Interviewer: The target is a DUF1232 domain-containing protein from a Deltaproteobacteria bacterium.

Target sequence: MAELKVTFKLSDRDVKHLRSIMRKTSYQAKAQDQDSIIKATRAISAEVRNFKPPQYVLERVLRLETLVQMVEDKAYALPTPLRQKVLSALCYFTHPEDLIQDTIPGLGFLDDAIMIELITRELKHELAAYQEFRRFRERAEQRPWTQVGQVSLDRKLSERRRQLRAKVEQKNARDAERASEGSRLLRIW

Starting minibinder: DKEKEKEVEISVDAFLAFRYIRLVRRLRRSKSKSGKTREELLKELEEEFEKAIKELLEFAKKQEES

The two are predicted to dock like this:
């Protein structure tokens, strides 16, 4: 299916407002128990699946579930700053509409769409790295004859985790540098 | 001199997907208060989602015309 896209032009005031919303959401997420955010996300995911949604909705539900897995995965051991970033996103994605509506007059109901896009962009590298980590672990676990026991598996997983995080840091640093140089890349965090 | 205006391109599918998710959350809260049946909740979801689609498509159409 061809994806329809809409382009918005944002003033400095609009950007400041969107960043303010993200700061409020992050504060709310930090004030909540992590397990409460995870439970709420899983409950929404289950309810949405029960309505048998269109494929493009199901794809986003799957992304929410992957983010929950990333936060909980002890082998991936997500560092606290990144964990809080993901929990903030889950809070924003799963809050009822009436709790997040702090609309900009010129944008109306569409500032939510912009926030969703910006948050998704800033998490894309983290999500991709985690999905690659899971694929690597799955492949490594399916080939016991090529491994020298549990200690070797733990070492391989730790090394792969380190490599993937270094790549994410590089990609995020490149994105931040482009934003600093006055590029069109907008950062919400 | 610094650039004042930034452009953001959004996916309609992504927005509508999260709108759907938010509507389900709102309807769950309504169900716990009102005792509505599943069929009533599905009807409300479909109506509100169709409304959201129409509003977004009208905005996109106007933006292309300008």
């Amino acid at each position: 299916m061809a994806e329809l896209k809409v382009t918005f032009k944002l003033s400095d005031r609009d950007v400041k407002h969107l960043r303010s919303i993200m700061r409020k959401t992050s504060y709310q997420a930090k004030a909540q128990d992590q397990d409460s955010i995870i439970k709420a996300t899983r409950a929404i995911s289950a309810e949405v699946r029960n309505f048998k949604p269109p494929q493009y909705v199901l794809e986003r539900v799957l992304r929410l579930e992957t983010l929950v897995q990333m936060v909980e995965d002890k082998a991936y051991a997500l560092p606290t700053p990144l964990r809080q970033k993901v929990l903030s996103a889950l809070c924003y994605f799963t809050h009822p509409e009436d709790l997040i509506q702090d609309t900009i007059p010129g944008l109306g109901f569409l500032d939510d769409a912009i926030m969703i896009e910006l948050i998704t962009r800033e998490l894309k590298h983290e999500l991709a790295a985690y999905q690659e980590f899971r694929r690597f672990r799955e492949r490594a676990e399916q080939r016991p004859w090529t491994q020298v026991g549990q200690v070797s598996l733990d070492r391989k997983l730790s090394e792969r985790r380190r490599q993937l995080r270094a790549k994410v840091e590089q990609k995020n640093a490149r994105d931040a540098e482009r934003a600093s140089e006055g590029s069109r890349l907008l950062r919400i965090w | 001199d610094k650039e004042k205006e930034k452009e953001v391109e959004i996916s309609v599918d992504a927005f509508l997907a999260f709108r759907y998710i938010r509507l389900v959350r709102r309807l769950r809260r309504s169900k716990s208060k009102s005792g509505k049946t599943r069929e009533e909740l599905l009807k409300e979801l479909e109506e509100e989602f169709e409304k959201a689609i129409k509003e977004l498509l009208e905005f996109a159409k106007k933006q292309e015309e300008s």

Designer: Every verdict on binding comes from a predicted interface, with structures and outcomes computed rather than measured.

Interviewer: If the binder acquires D13E, A17S and R19Y, which way does binding move?

Designer: Upward, by prediction. In the binder's first helix, Ser17 adds a hydroxyl that hydrogen-bonds to the backbone of target Tyr56. Tyr19 trades a salt bridge with target Glu97 for packing against Phe109, while binder Glu13 keeps its Tyr56 contact but nears the like charge of target Glu3. No replacement can be credited alone, and all three enter the working design.

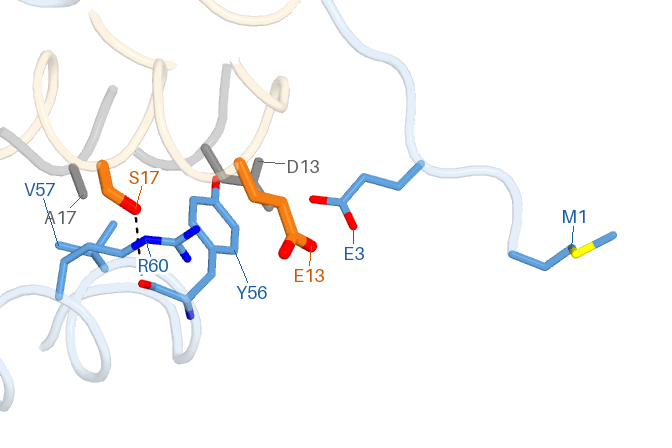
A17S and D13E near target Glu3, Tyr56 and Arg60, with old side chains gray, new ones orange and target residues blue. The close-ups each come from a single predicted structure, whose polar contacts are dashed; the text goes by what most predictions agree on, which may be fewer bonds.

Interviewer: Is binding lower or higher after E7Q, I53V, L56N and A60G?

Designer: Much lower, as modelled. On the binder's strand, Gln7 loses glutamate's salt bridge to target Arg184. The other replacements shrink or polarize second-helix side chains that only graze the target, possibly loosening the binder's fold. None is kept.

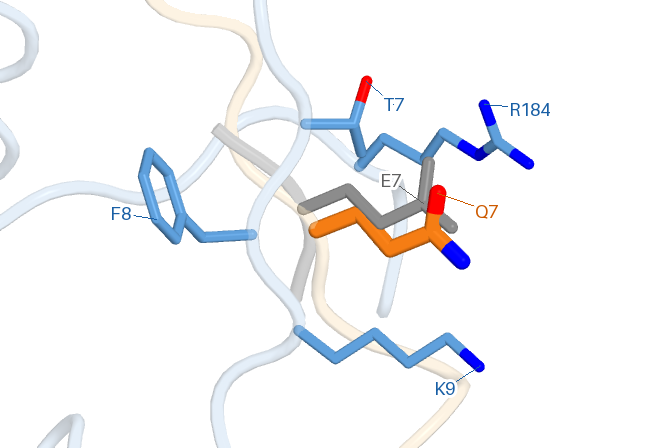
E7Q near target Thr7, Lys9 and Arg184.

Interviewer: Would F18R with R28Q be a gain or a loss?

Designer: A predicted gain, and both are kept. Binder Phe18 lies against acidic target Asp112. Arginine plausibly suits that spot better, forming a salt bridge there and a hydrogen bond to the backbone of target Phe93 while still touching Ile116. Binder Gln28 may also help, adding target Phe51 to its Glu47 contact.

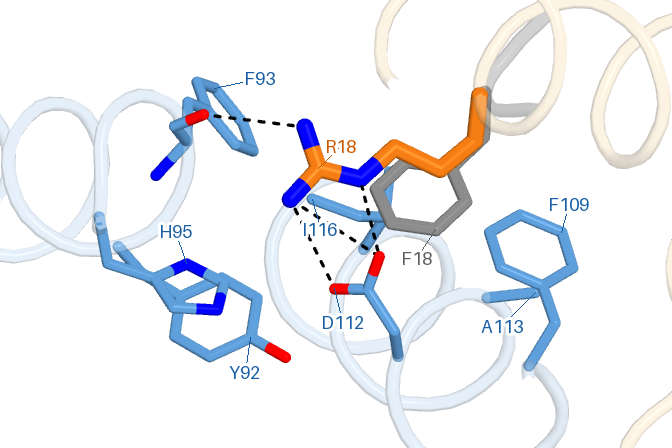
F18R among target Phe93, Asp112 and Ile116.

Interviewer: Suppose the working design takes K6Y, R22N, R38L and A60Y. Where does binding go?

Designer: Sharply downward in the prediction, so they are dropped. Binder Asn22 reduces a salt bridge with target Asp112 to a hydrogen bond, and Leu38 cannot make arginine's bond to the backbone of target Asn50. Binder Tyr6 adds contacts with target Asp12 and Val15, apparently too little to compensate.

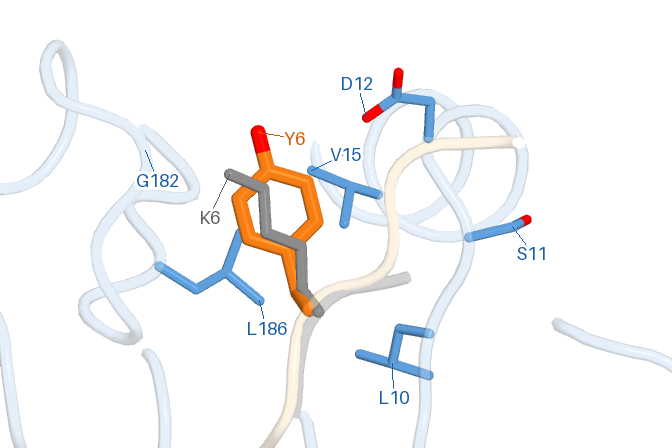
K6Y near target Leu10, Asp12, Val15 and Leu186.

Interviewer: Lower or higher after R22Y and Q63M?

Designer: Predicted lower, and neither stays. Binder Tyr22 loses arginine's hold on target Asp112 and Phe109. Met63, on the second helix, touches target Val6 but gives up a hydrogen bond to the Thr7 backbone. Either lost polar link could matter.

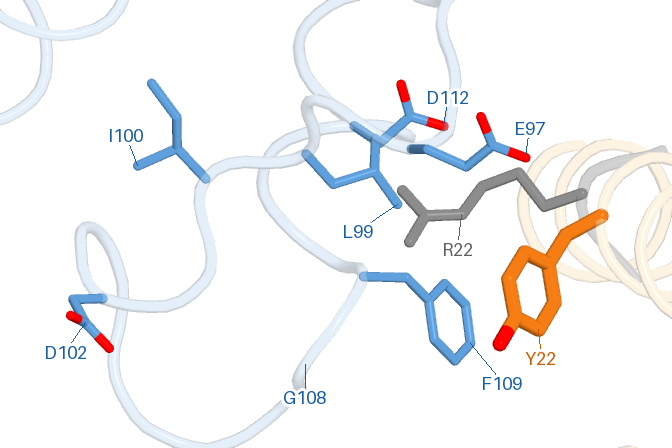
R22Y near target Glu97, Phe109 and Asp112.

Interviewer: Are S11R, A14V, Y20F and L42F a gain or a loss?

Designer: A large computed loss, so all are discarded. Binder Phe20 still fills the hydrophobic patch around target Val48 and Pro54, but lacks the hydroxyl that bonds to the Phe51 backbone. Binder Arg11 also brings positive charge near target Arg60, which may repel it.

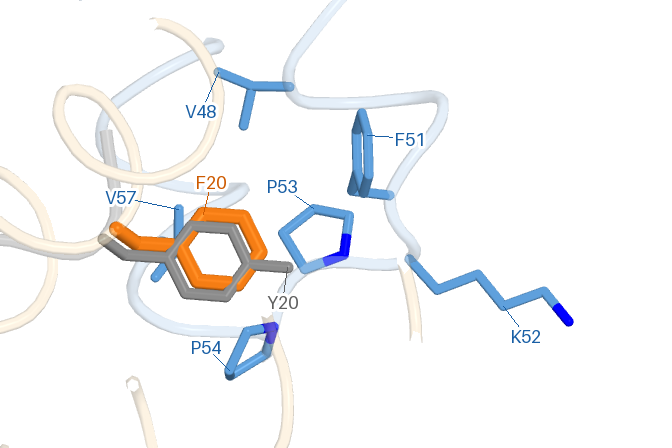
Y20F among target Val48, Phe51, Pro54 and Val57.

Interviewer: With E9H, Y20D, R22L and E64R, which direction would binding take?

Designer: Steeply downward, as predicted, and none is retained. The binder cannot be placed reliably, so its new contacts are unknown. The replacements do remove the Tyr20 ring and the charges that pair with target Lys5 and Asp112.

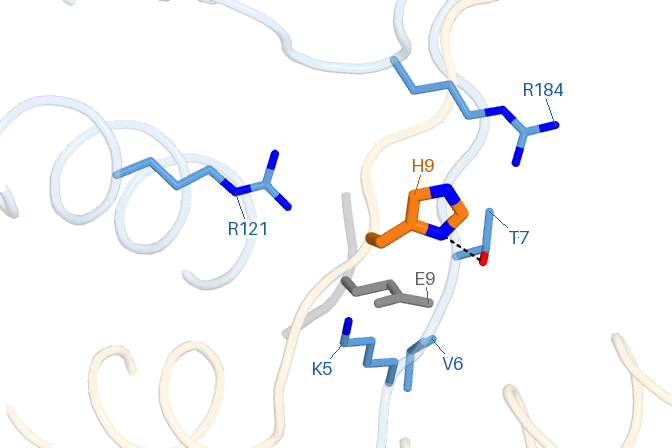
E9H with target Lys5, Thr7 and Arg121.

Interviewer: Is binding lower or higher with Y19D, Q28R and R29E?

Designer: Far lower in the model, so the working design stands. Binder Asp19 loses the ring contact with target Phe109, and Arg28 loses target Phe51. Reversing the charge at binder position 29 breaks a salt bridge with target Glu97. Added acids probably suit this acidic region poorly.

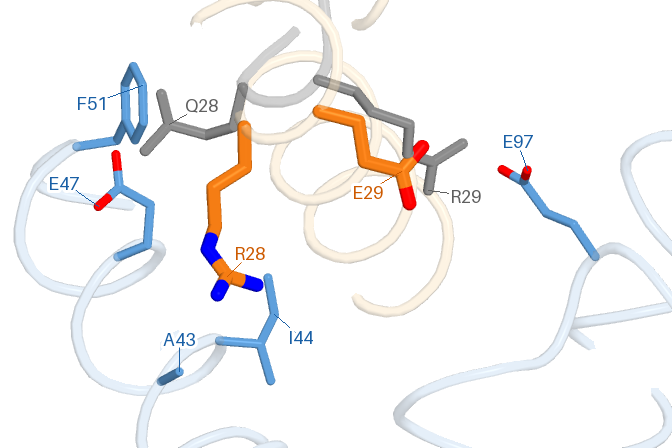
Q28R and R29E near target Glu47, Phe51 and Glu97.

Interviewer: Gain or loss for K2A, Y20N, L42I and E64M?

Designer: A heavy predicted loss, and they are set aside. Small, polar Asn20 reaches only target Val57, where tyrosine also covers Val48, Pro53 and Pro54. Binder Ile42 loses target Phe51, and binder Ser17 loses its hydrogen bond too.

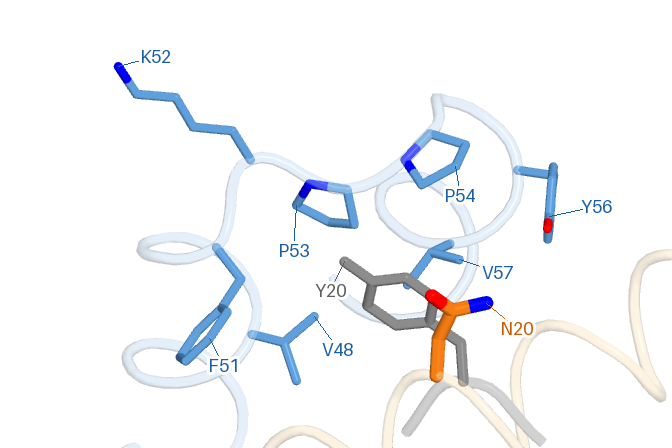
Y20N among target Val48, Pro53, Pro54 and Val57.

Interviewer: If F49K and E64M go in, how does binding move?

Designer: Far downward, by computation, so both stay out. Phe49, on the binder's second helix, rests against target Tyr56, which lysine only brushes. Losing that aromatic packing is the likelier cause, since binder Glu64 has little contact to lose.

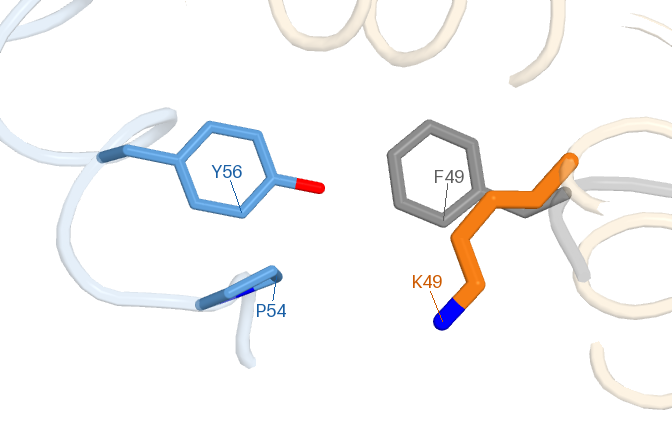
F49K beside target Pro54 and Tyr56.

Interviewer: Do E7I, R25T and A60Q leave binding lower or higher?

Designer: Much lower is the prediction, and none carries forward. Binder Arg25 lies along target Ile44 and hydrogen-bonds to the backbones of Thr94 and His95. Threonine seems too short for either job. Binder Ile7 also has a looser contact with target Thr7.

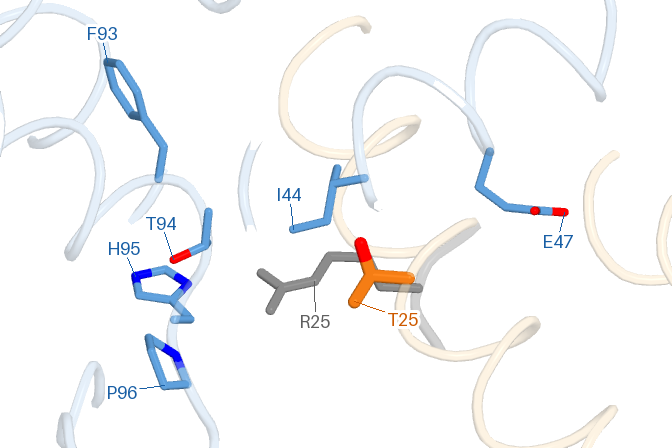
R25T near target Ile44, Thr94 and His95.

Interviewer: Would I10Q, A14Q, R25Q and L42S bring a gain or a loss?

Designer: A large modelled loss, so they go. Binder Gln10 keeps the strand pairing but gives up isoleucine's hydrophobic contacts with target Phe8 and Ile114. Gln25 lacks arginine's bonds to the target backbone. New hydrogen bonds, including one from binder Gln14 to target Glu117, seem a poor exchange.

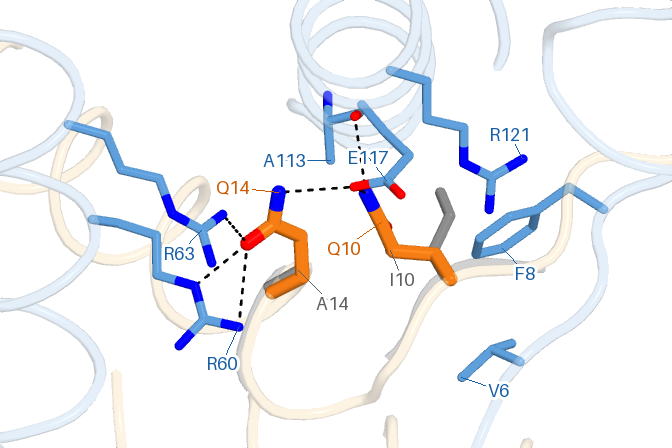
I10Q and A14Q near target Phe8, Ala113 and Glu117.

Interviewer: Suppose the working design acquires K6R, V8L, F15L and K51E. Which way then?

Designer: Upward, the prediction says, and all four are adopted. Binder Arg6 and Leu8 preserve the backbone pairing, with Leu8's side chain shifting from target Leu10 to Ile114. Binder Leu15 keeps target Phe8 and exchanges Phe109 and Ala113 for Val6. A better hydrophobic fit may outweigh placing binder Arg6 near target Arg19, though nothing isolates it. Binder Glu51 makes no lasting contact.

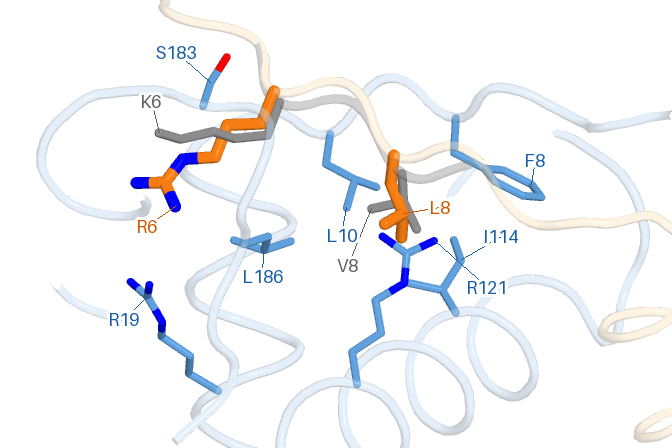
V8L and K6R near target Phe8, Leu10, Arg19 and Ile114.

Interviewer: Lower or higher after R6S, R22N, V24Y and R25L?

Designer: Lower, as computed, and none is adopted. Binder Asn22 again forfeits the salt bridge to target Asp112. Leu25 still touches target Ile44, but its side chain cannot hydrogen-bond to Thr94 or His95. Binder Tyr24 gains contact with Ile44, seemingly without offsetting those losses.

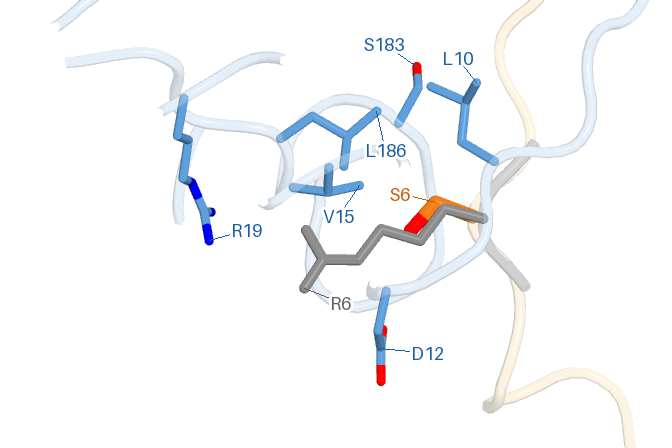
R6S near target Leu10, Arg19 and Leu186.

Interviewer: Is R26Y with E48R a gain or a loss?

Designer: Neither, by prediction, so the working design is unchanged. Binder Tyr26 swaps a glancing contact with target Glu97 for packing against Leu99, and binder Arg48 only skims target Ile100. Both positions look peripheral.

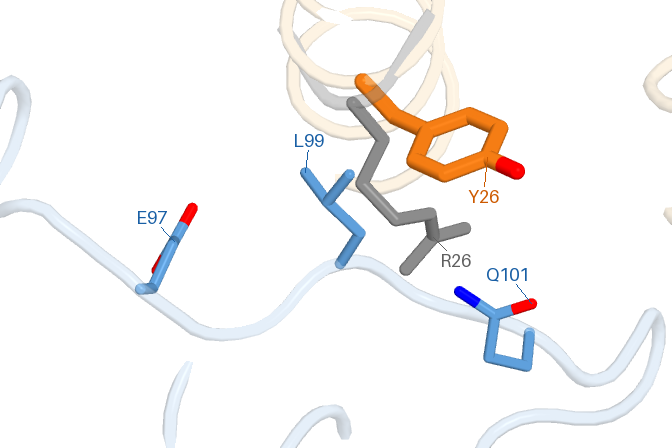
R26Y near target Glu97, Leu99 and Gln101.

Interviewer: And where would binding move with L42K and E48R?

Designer: Probably nowhere: the prediction stays flat, and neither is kept. Binder Lys42 goes from leucine's faint contact to packing against target Phe51 and bonding to its backbone, while binder Arg48 holds nothing. The contacts don't explain why that brings no benefit.

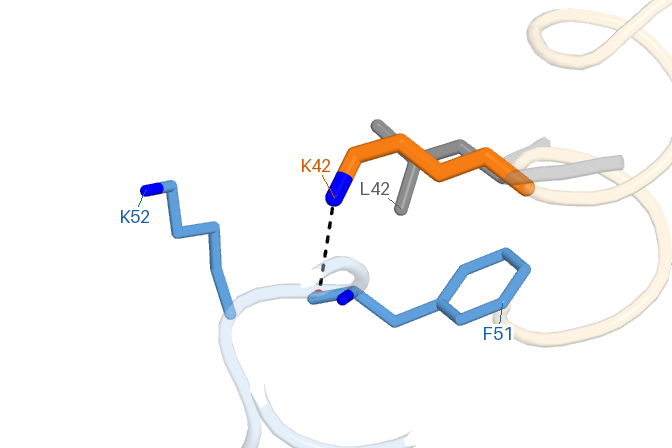
L42K beside target Phe51 and Lys52.

Interviewer: Is binding lower or higher after V24I, L41E and F59D?

Designer: Far lower, as modelled, so these are left out. Binder Ile24 keeps valine's partners, but Glu41 loses target Phe51 and Asp59 loses target Val6. Putting charges at those hydrophobic second-helix contacts is the likely cost.

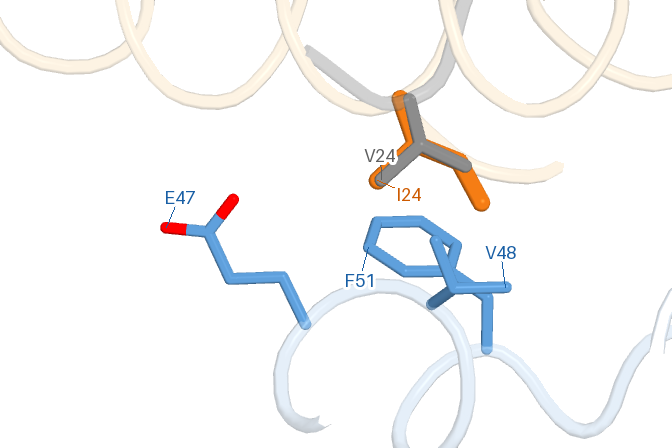
V24I among target Glu47, Val48 and Phe51.

Interviewer: Which design is best overall?

Designer: The one carrying K6R, V8L, D13E, F15L, A17S, F18R, R19Y, R28Q and K51E. It is predicted to bind far better than the start, with a confidently modelled interface.

Final sequence: DKEKERELEISVEALLSRYYIRLVRRLQRSKSKSGKTREELLKELEEEFEEAIKELLEFAKKQEES

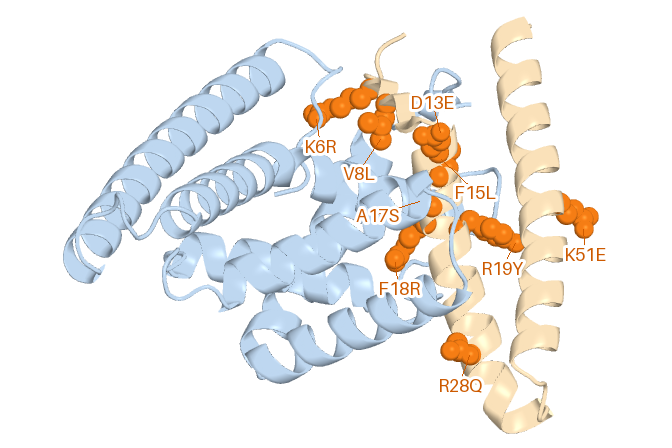
The final complex, with the target pale blue, the binder pale orange and side chains that differ from the start as orange spheres.

Interviewer: What does this target want from a binder?

Designer: The predictions favor a strand, binder positions 6 to 10, that pairs with the backbones of target Val6, Phe8 and Leu10. Aliphatic side chains at binder positions 8, 10 and 15 cover the hydrophobic surface around target Phe8 and Ile114.

On the binder's first helix, they favor arginines at 18 and 22 for target Asp112, at 29 for target Glu97, and at 25 for the backbones of target Thr94 and His95. Serine at 17 supplies a compact hydrogen-bond donor, tyrosine at 19 meets target Phe109, and tyrosine at 20 uses both ring and hydroxyl. On the second helix, hydrophobic residues at 41, 49 and 59 meet target Phe51, Tyr56 and Val6.

They disfavor removing those arginines, placing acids near target Glu97 and Asp112, and making the hydrophobic contacts polar, even when new hydrogen bonds form. Because the replacements come in groups, each single-position preference remains an inference.